# Reshaping a minibinder against a transhydrogenase alpha subunit-like protein

The target was the NAD/NADP transhydrogenase alpha subunit-like protein from Azospirillum humicireducens, possibly a single domain of it: MGRTTDALSTPDCCLVVMLSAGMPKQVAVPQGATVMLASCTGPFWVRYGGPATLPSTDILDGTAPELNPAARSVAGLSSLGLVAPADCVLNLSFYR

The starting design was an 83-residue minibinder: SRRYRYGDVELSEKEVRSMRLSILEMKRVGFSLEEIVEELVDAYIKNLGIKNPDALAELIMEQMRKLGYDANFEFEYEEEAQQ

Predicted structure:
């Protein structure tokens, strides 16, 4: 009862996303979510707008998708674009 | 399992189910049908190495029609985007 901790509580919502190699998938951010934690059985890329693409060349203009984000603020986001180079299983945990 | 084909573009049933889910989600968040086709064609070309964007667009629009959307517009893709 009387100690301070920085650990997050258990999530308010957990999603499992099956990713097929190269196939982009768009997934809803649960309404009211502010924080997302991600864990995956393989590498994956996230785009915070539309469908994700697998990078094949340098992307130096700041628009690249993000590889393996562990935790991100998602306040104000409605959906995520996801893609992986190989089949994998992605868990997304959300907090209000 | 079932295959979905148009021209030289072929997708598995699992791939088409993933496509339908993305169409539904993008529509929900406010993309127009034309914007969805543009975004998905670009992503699929880059991710899967598909060489025929017109055939791919037709497959996508067919899935939109099966989902109940009025996808009867013409699609124009700039075929050789910069690398």
């Amino acid at each position: 009862m009387g100690r301070t901790t920085d650990a997050l509580s258990t999530p308010d919502c957990c999603l499992v996303v099956m990713l097929s190699a190269g196939m982009p998938k768009q997934v809803a951010v649960p309404q009211g979510a502010t924080v997302m934690l991600a864990s995956c059985t393989g590498p994956f890329w996230v785009r915070y707008g539309g469908p994700a693409t697998l990078p094949s060349t340098d992307i130096l203009d700041g628009t690249a998708p993000e590889l393996n984000p562990a935790a991100r603020s998602v306040a104000g986001l409605s959906s995520l674009g996801l893609v992986a180079p190989a089949d994998c299983v992605l868990n997304l945990s959300f907090y209000r | 399992s079932r295959r979905y084909r148009y021209g030289d573009v072929e997708l598995s049933e699992k791939e088409v189910r993933s496509m339908r889910l993305s169409i539904l989600e993008m529509k929900r968040v406010g993309f127009s049908l034309e914007e969805i086709v543009e975004e998905l064609v670009d992503a699929y070309i880059k991710n899967l190495g598909i060489k025929n964007p017109d055939a791919l667009a037709e497959l996508i629009m067919e899935q939109m029609r099966k989902l109940g959307y009025d996808a009867n517009f013409e699609f124009e893709y700039e075929e050789e985007a910069q690398q």

All structures and binding effects described here were computed predictions, and none was measured.

The site ran from the target's G22, M23 and P24 loop into the strand from K25 to A28, with S78, S79 and the loop from P51 to L54 alongside. Binder helix 1 followed the strand, while helix 2 lay against the two loops. In each round, a script made substitutions in the parent sequence, meaning the best design up to that point. Below, residues belong to the binder unless assigned to the target.

## The two helices along the strand and loops

Round 1 tried L40Y/N47V/L48T/Q83N. On helix 2, L40 had rested on target P51 and L48 on target G22, while N47 hydrogen-bonded to the backbone of target G22, A52 and L54. The terminal Q83 had no regular partner. With these substitutions, predicted binding suffered, and the parent sequence stayed. The variant could not be placed reliably on the target. Valine lacks asparagine's hydrogen-bonding amide, which made N47V a plausible cause, although the four changes could not be separated.

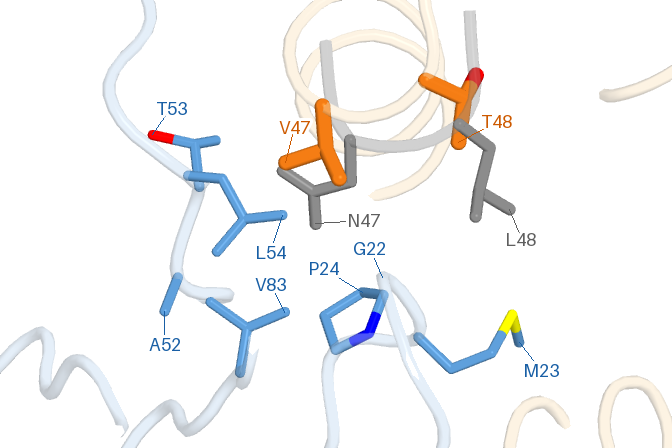
N47V and L48T laid onto the earlier pose near target G22 to P24 and A52 to L54, with old side chains gray, new ones orange and target residues blue. Dashes in these pictures mark polar contacts in a single prediction; some don't hold up in repeat predictions, and the text doesn't count them.

Round 2 made E15F/R28T on helix 1, where E15 had leaned on target M23 and R28 had hydrogen-bonded to the backbone of target S78. The modelled interaction lost strength against the parent sequence, and the pair was dropped. No dependable binding arrangement emerged. Threonine may have been too short to reach that backbone, or phenylalanine too bulky beside the methionine.

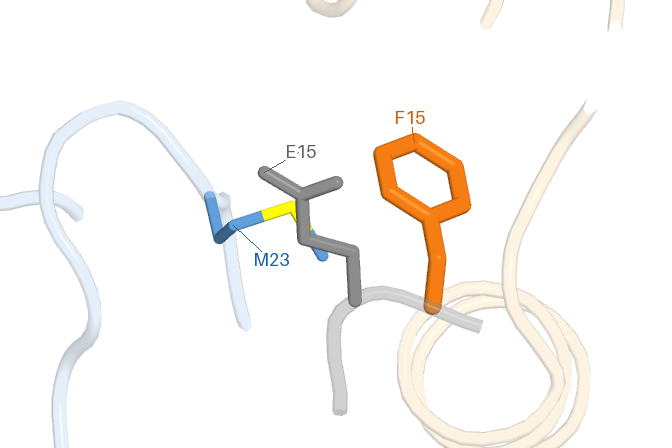
E15F beside target M23.

Round 3 combined E15Q/V29I/E39N/P53A. E15 had touched target M23, and V29, further along helix 1, target S78. On helix 2, E39 had formed a salt bridge with target R47 and lain against target P51, while P53 on helix 3 had no consistent contact. In models of the complex, this variant bound more favorably and became the parent sequence, with all four substitutions carried forward.

Q15 still met target M23, and N39 kept target P51 without the salt bridge. I29 spread across target Q26, V27, A28 and S79, and F31 gained contact with target Q26. Meanwhile, S22 lost its hydrogen bond to the backbone of target Q26, and E25 loosened from target Q26 and V27. Isoleucine's extra carbon probably filled the space over the strand better, but no single substitution could be credited.

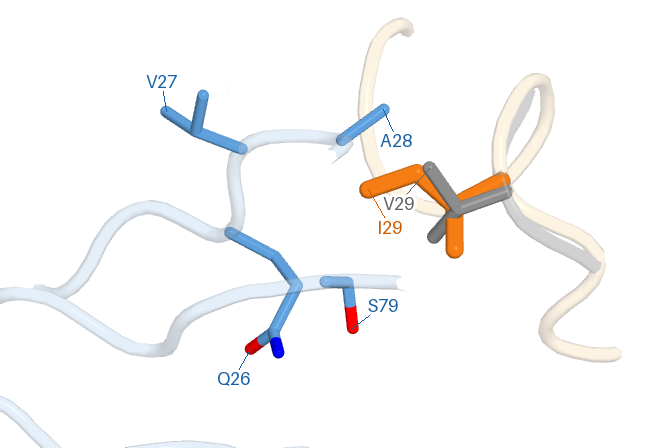
V29I against target Q26, V27, A28 and S79, with the old binder laid onto the new pose.

Round 4 tested N47M alone. N47 had been nestled against target G22 and L54, hydrogen-bonding to their backbone. The prediction amounted to a large setback, and asparagine stayed. The variant had no well-defined position on the target. Methionine is longer and cannot donate a side-chain hydrogen bond, so it probably left the target's backbone groups without a partner and may have crowded the loops as well.

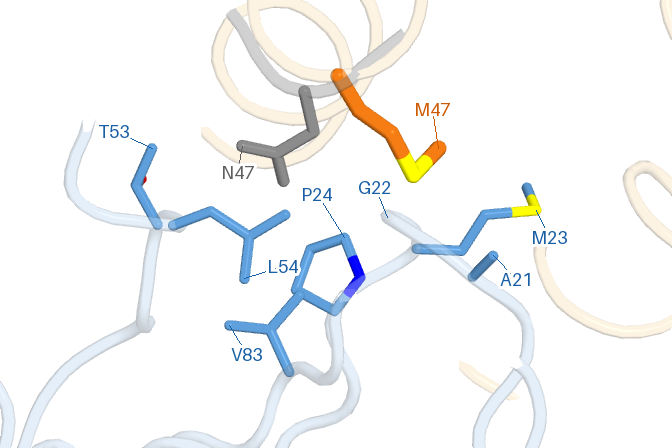
N47M laid onto the earlier pose, among target A21 to P24, T53, L54 and V83.

Round 5 introduced R28V/I29V/N39L/K46D. R28 had only grazed target A28, whereas I29 covered target Q26 to A28 and S79. N39 had sat on target P51 and K46 on target T53. Predicted binding suffered badly, and the set was discarded. The pose was too uncertain for contacts to be read. Returning position 29 to valine may have undone the strand packing, and aspartate would lack the long aliphatic stem of K46, but the blame could not be assigned.

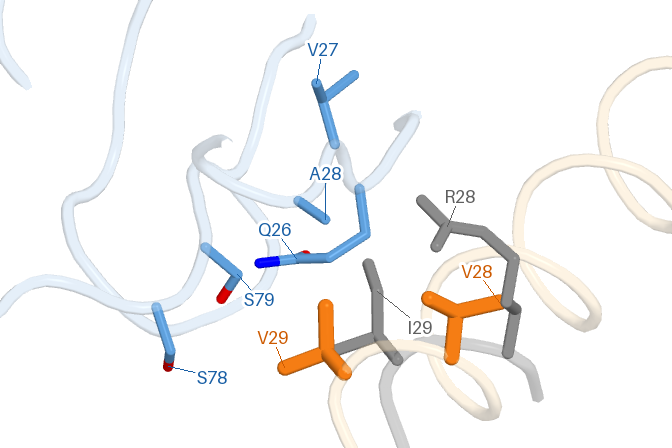
I29V and R28V near target Q26, V27, A28, S78 and S79.

## Helix 2 and the target's prolines

Round 6 made Y44R, replacing a tyrosine that had lain over target M23 and P24. The computed interaction lost a great deal of strength against the parent sequence, which was retained. There was no trustworthy placement for this variant. Methionine and proline offer a nonpolar surface that suits an aromatic ring, and a flexible, charged arginine was probably a poor cover for it.

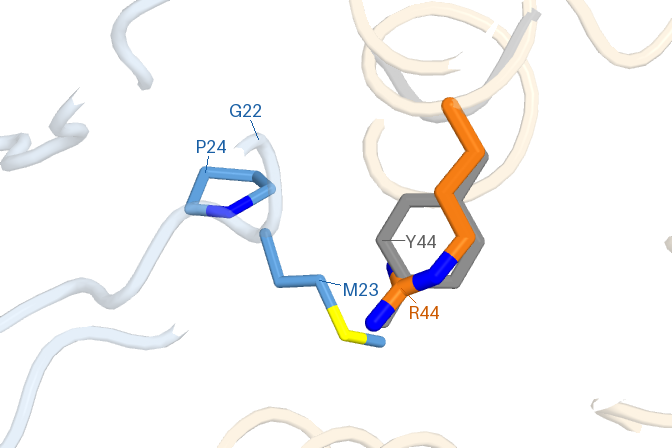
Y44R laid onto the earlier pose beside target G22, M23 and P24.

Round 7 tried N39H/N72D. N39 had contacted target P51, and N72 sat in a loop with no lasting contact. In the modelled complex, the variant bound far more favorably, and both substitutions entered the parent sequence. H39 reached target P24 as well as P51, although N47 lost its hydrogen bond to the backbone of target L54. D72 had no regular partner either. A larger side chain spanning both prolines seemed the likelier explanation, but an effect of the added charge at position 72 could not be excluded.

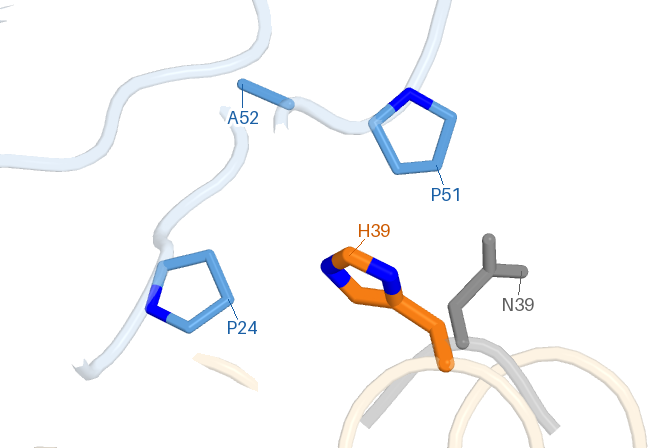
N39H with target P24, P51 and A52.

Round 8 made A43I/N47I. A43 had sat against target P24, and N47, a helical turn away, had touched target G22 and L54 while hydrogen-bonding to the glycine's backbone. The predicted result was a severe setback, and neither substitution was kept. The binder found no convincing seat on the target. Isoleucine at 47 removed the amide again, and at 43 it may have overfilled a space that suited a methyl group.

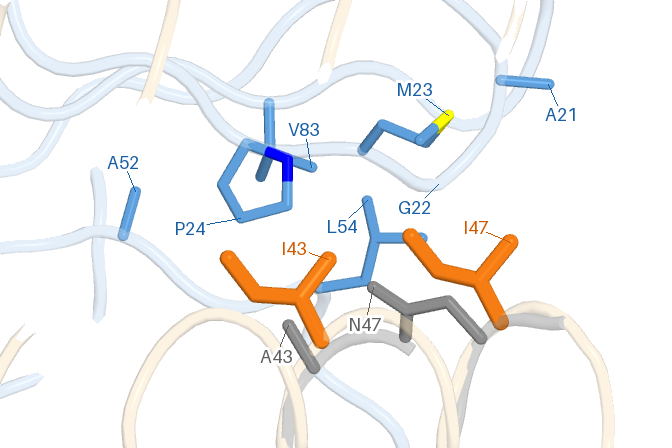
N47I and A43I laid onto the earlier pose near target A21 to P24, A52 and L54.

## Around target M23 to K25

Round 9 tested L21E on helix 1, where the leucine had just brushed target K25. Predicted binding improved, and E21 joined the parent sequence. The glutamate formed a salt bridge with that lysine. Because this substitution came alone, the gain belonged to it, most likely because a marginal nonpolar contact had become a pairing of opposite charges.

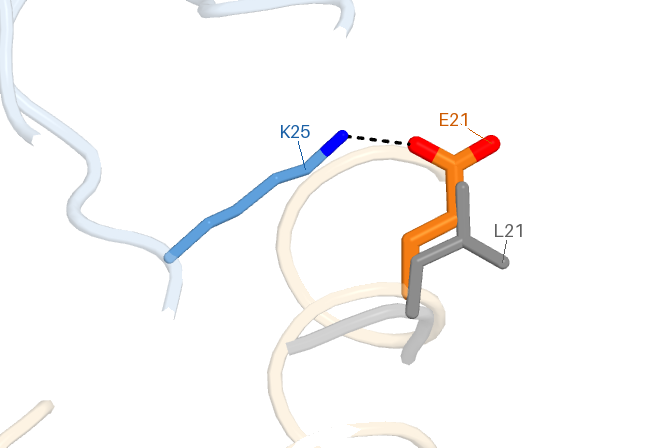
L21E beside target K25.

Round 10 made Y44V, at the helix 2 tyrosine covering target M23 and P24. The modelled interaction was weaker than that of the parent sequence, so tyrosine remained. V44 held on to target M23 but lost P24. Elsewhere, L40 picked up target P24, N47 regained its hydrogen bond to the backbone of target L54, and F31 lost target P51. These adjustments apparently did not make up for the ring, suggesting that this patch called for breadth as well as nonpolar character.

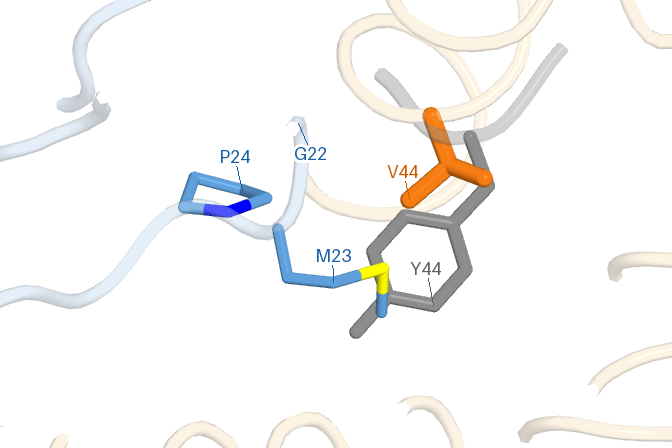
Y44V next to target G22, M23 and P24.

## The C-terminal tail and the helical face

Round 11 tried Q83A at the binder's C-terminus, where the glutamine had lightly touched target T53 and I59. In models of the complex, the variant bound about as favorably as the parent sequence, which stayed in place. A83 made no persistent contact, so the glutamine's glancing contacts had probably contributed little.

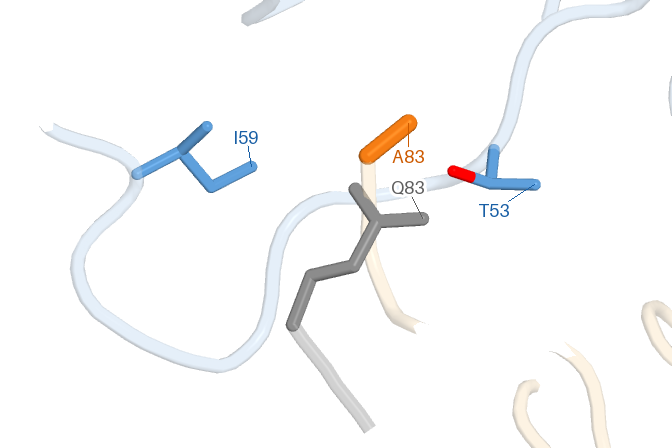
Q83A near target T53 and I59, with the old binder laid onto the new pose.

Round 12 made Q83M, at the same glutamine on the fringe of target T53 and I59. The prediction amounted to a neutral change, and it was not adopted. M83 found no stable partner despite its longer nonpolar side chain, as might be expected of a mobile chain end.

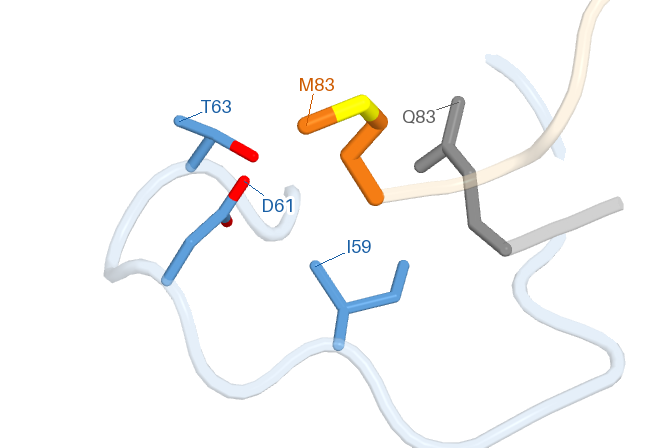
Q83M near target I59, D61 and T63, with the old binder laid onto the new pose.

Round 13 combined Q15V/Q83T. Q15 on helix 1 had lain against target M23, and Q83 had skimmed target T53 and I59. Predicted binding suffered greatly, and the parent sequence was kept. V15 still touched target M23 and T83 had no regular partner, so the contacts did not explain the loss. The tolerance of position 83 pointed toward Q15V, perhaps because beta-branched valine sits poorly in a helix, but that substitution was not tested alone.

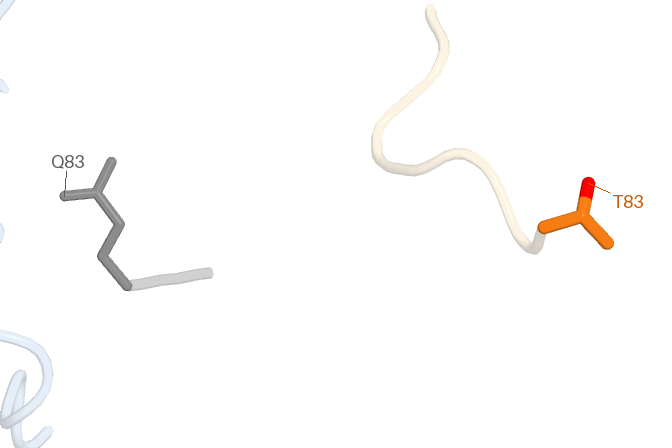
Q83T with the old binder laid onto the new pose and no target residue near enough to draw.

Round 14 made E25T/Y44V. E25 on helix 1 had been in faint contact with target Q26, V27 and A28, and Y44 had covered target M23 and P24. The computed interaction lost much of its strength against the parent sequence, and both substitutions were dropped.

T25 settled onto those strand residues and hydrogen-bonded to the backbone of target Q26, while V44 touched both target M23 and P24. S22 and N47 gained hydrogen bonds to the backbone of target Q26 and L54, respectively, and M26 met target Q26. However, S18 lost target M23, and I29 lost target Q26 and V27. Since Y44V alone had cost less, E25T seemed to add to the damage in this combination, possibly by displacing I29. New hydrogen bonds were no guarantee of better predicted binding.

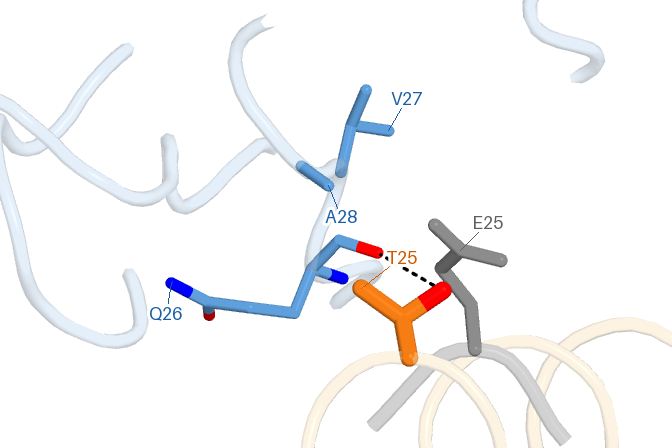
E25T against target Q26, V27 and A28.

Round 15 tested Q83H, replacing the glutamine that had grazed target T53 and I59. In the modelled complex, the variant bound about as well as the parent sequence and did not replace it. H83 made no lasting contact, so a ring appeared to offer no more here than alanine or methionine had.

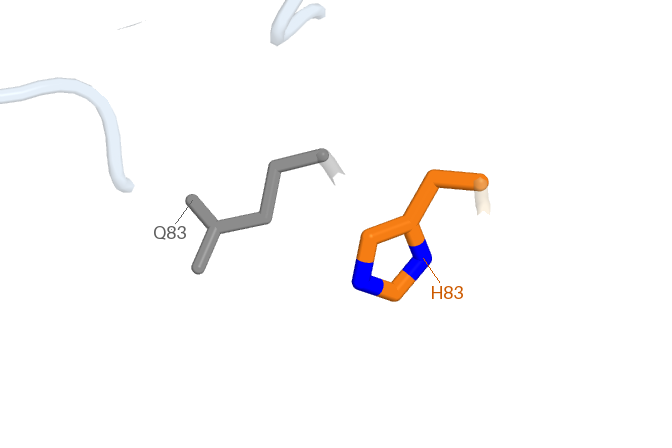
Q83H with the old binder laid onto the new pose and no target residue within drawing range.

Round 16 introduced M19V/E25R/Q82N/Q83E. The old contacts had all been slight: M19 with target M23, E25 with target Q26 to A28, Q82 with target S56 and T57, and Q83 with target T53 and I59. The predicted outcome was a major setback, and none was carried forward. The variant could not be positioned with any certainty, which the loss of such light contacts hardly explained. Valine may have weakened helix 1, or arginine may have crowded the strand and brought positive charge near target K25.

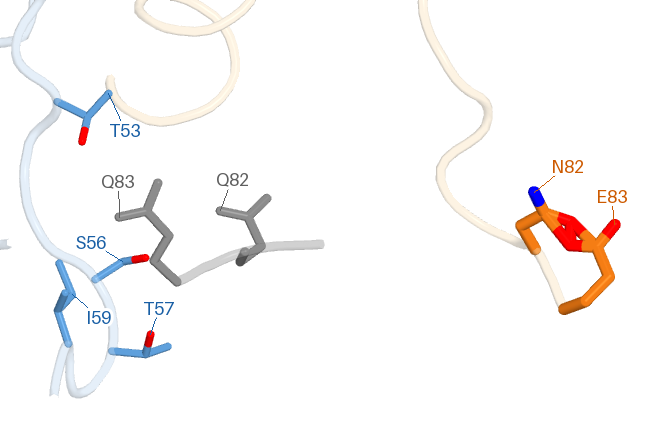
Q83E and Q82N laid onto the earlier pose near target T53, S56, T57 and I59.

## Helix 2 at target P51

Round 17 made H39L, at the histidine spanning target P24 and P51. Predicted binding was essentially unaffected, and histidine stayed. L39 kept only target P51, while M26 gained contact with target Q26 and L48 with target G22. Neither the imidazole nor its reach to both prolines therefore seemed essential. A side chain of similar bulk against target P51 may have been enough, helped by small adjustments elsewhere.

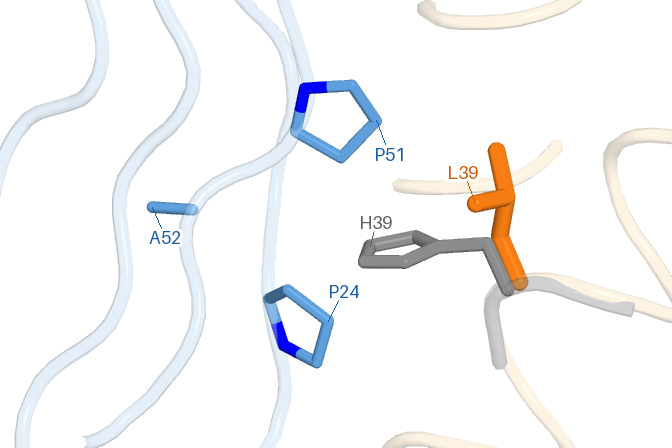
H39L with target P24, P51 and A52.

## The whole interface

The best design overall came from round 9 and carried E15Q/L21E/V29I/E39H/P53A/N72D relative to the start. It was predicted to bind far better than the starting design, with a confidently modelled interface.

Its sequence was: SRRYRYGDVELSEKQVRSMRESILEMKRIGFSLEEIVEHLVDAYIKNLGIKNADALAELIMEQMRKLGYDADFEFEYEEEAQQ

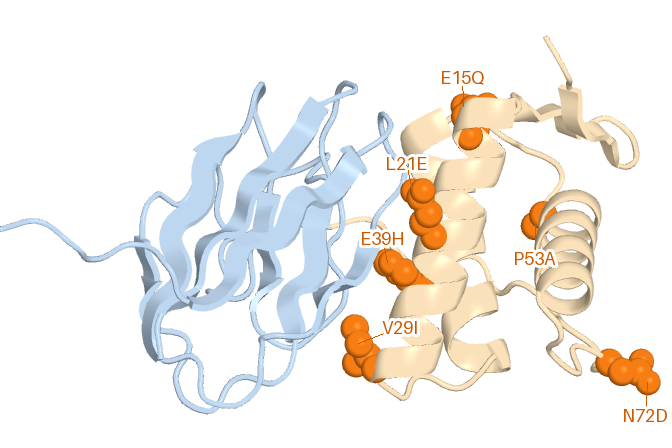
The final complex, with the target pale blue, the binder pale orange and side chains that differ from the start as orange spheres.

On helix 1, the predictions favored an acidic residue at 21 to pair with target K25. They also favored isoleucine at 29 over target Q26 to A28 and S79, and glutamine at 15 beside target M23, although those two were only changed alongside other positions. Residues that were never varied completed this side: K14 formed a salt bridge with target D87, S18 touched target M23, S22 hydrogen-bonded to the backbone of target P24, and F31, in the following loop, met target Q26 and P51.

On helix 2, the predictions favored covering the target's methionine and prolines while satisfying the nearby backbone. That meant histidine or leucine at 39, a broad aromatic tyrosine at 44, and asparagine at 47 for its hydrogen bond to target G22. A small alanine at 43 probably suited the close approach to target P24. Position 83 offered no predicted gain.

The clearest things to avoid, by these predictions, were a nonpolar replacement for N47 and arginine or valine in place of Y44. Less certainly, since they came in combinations, the models also disfavored valine or phenylalanine at 15, threonine or arginine at 25, and added bulk at 43.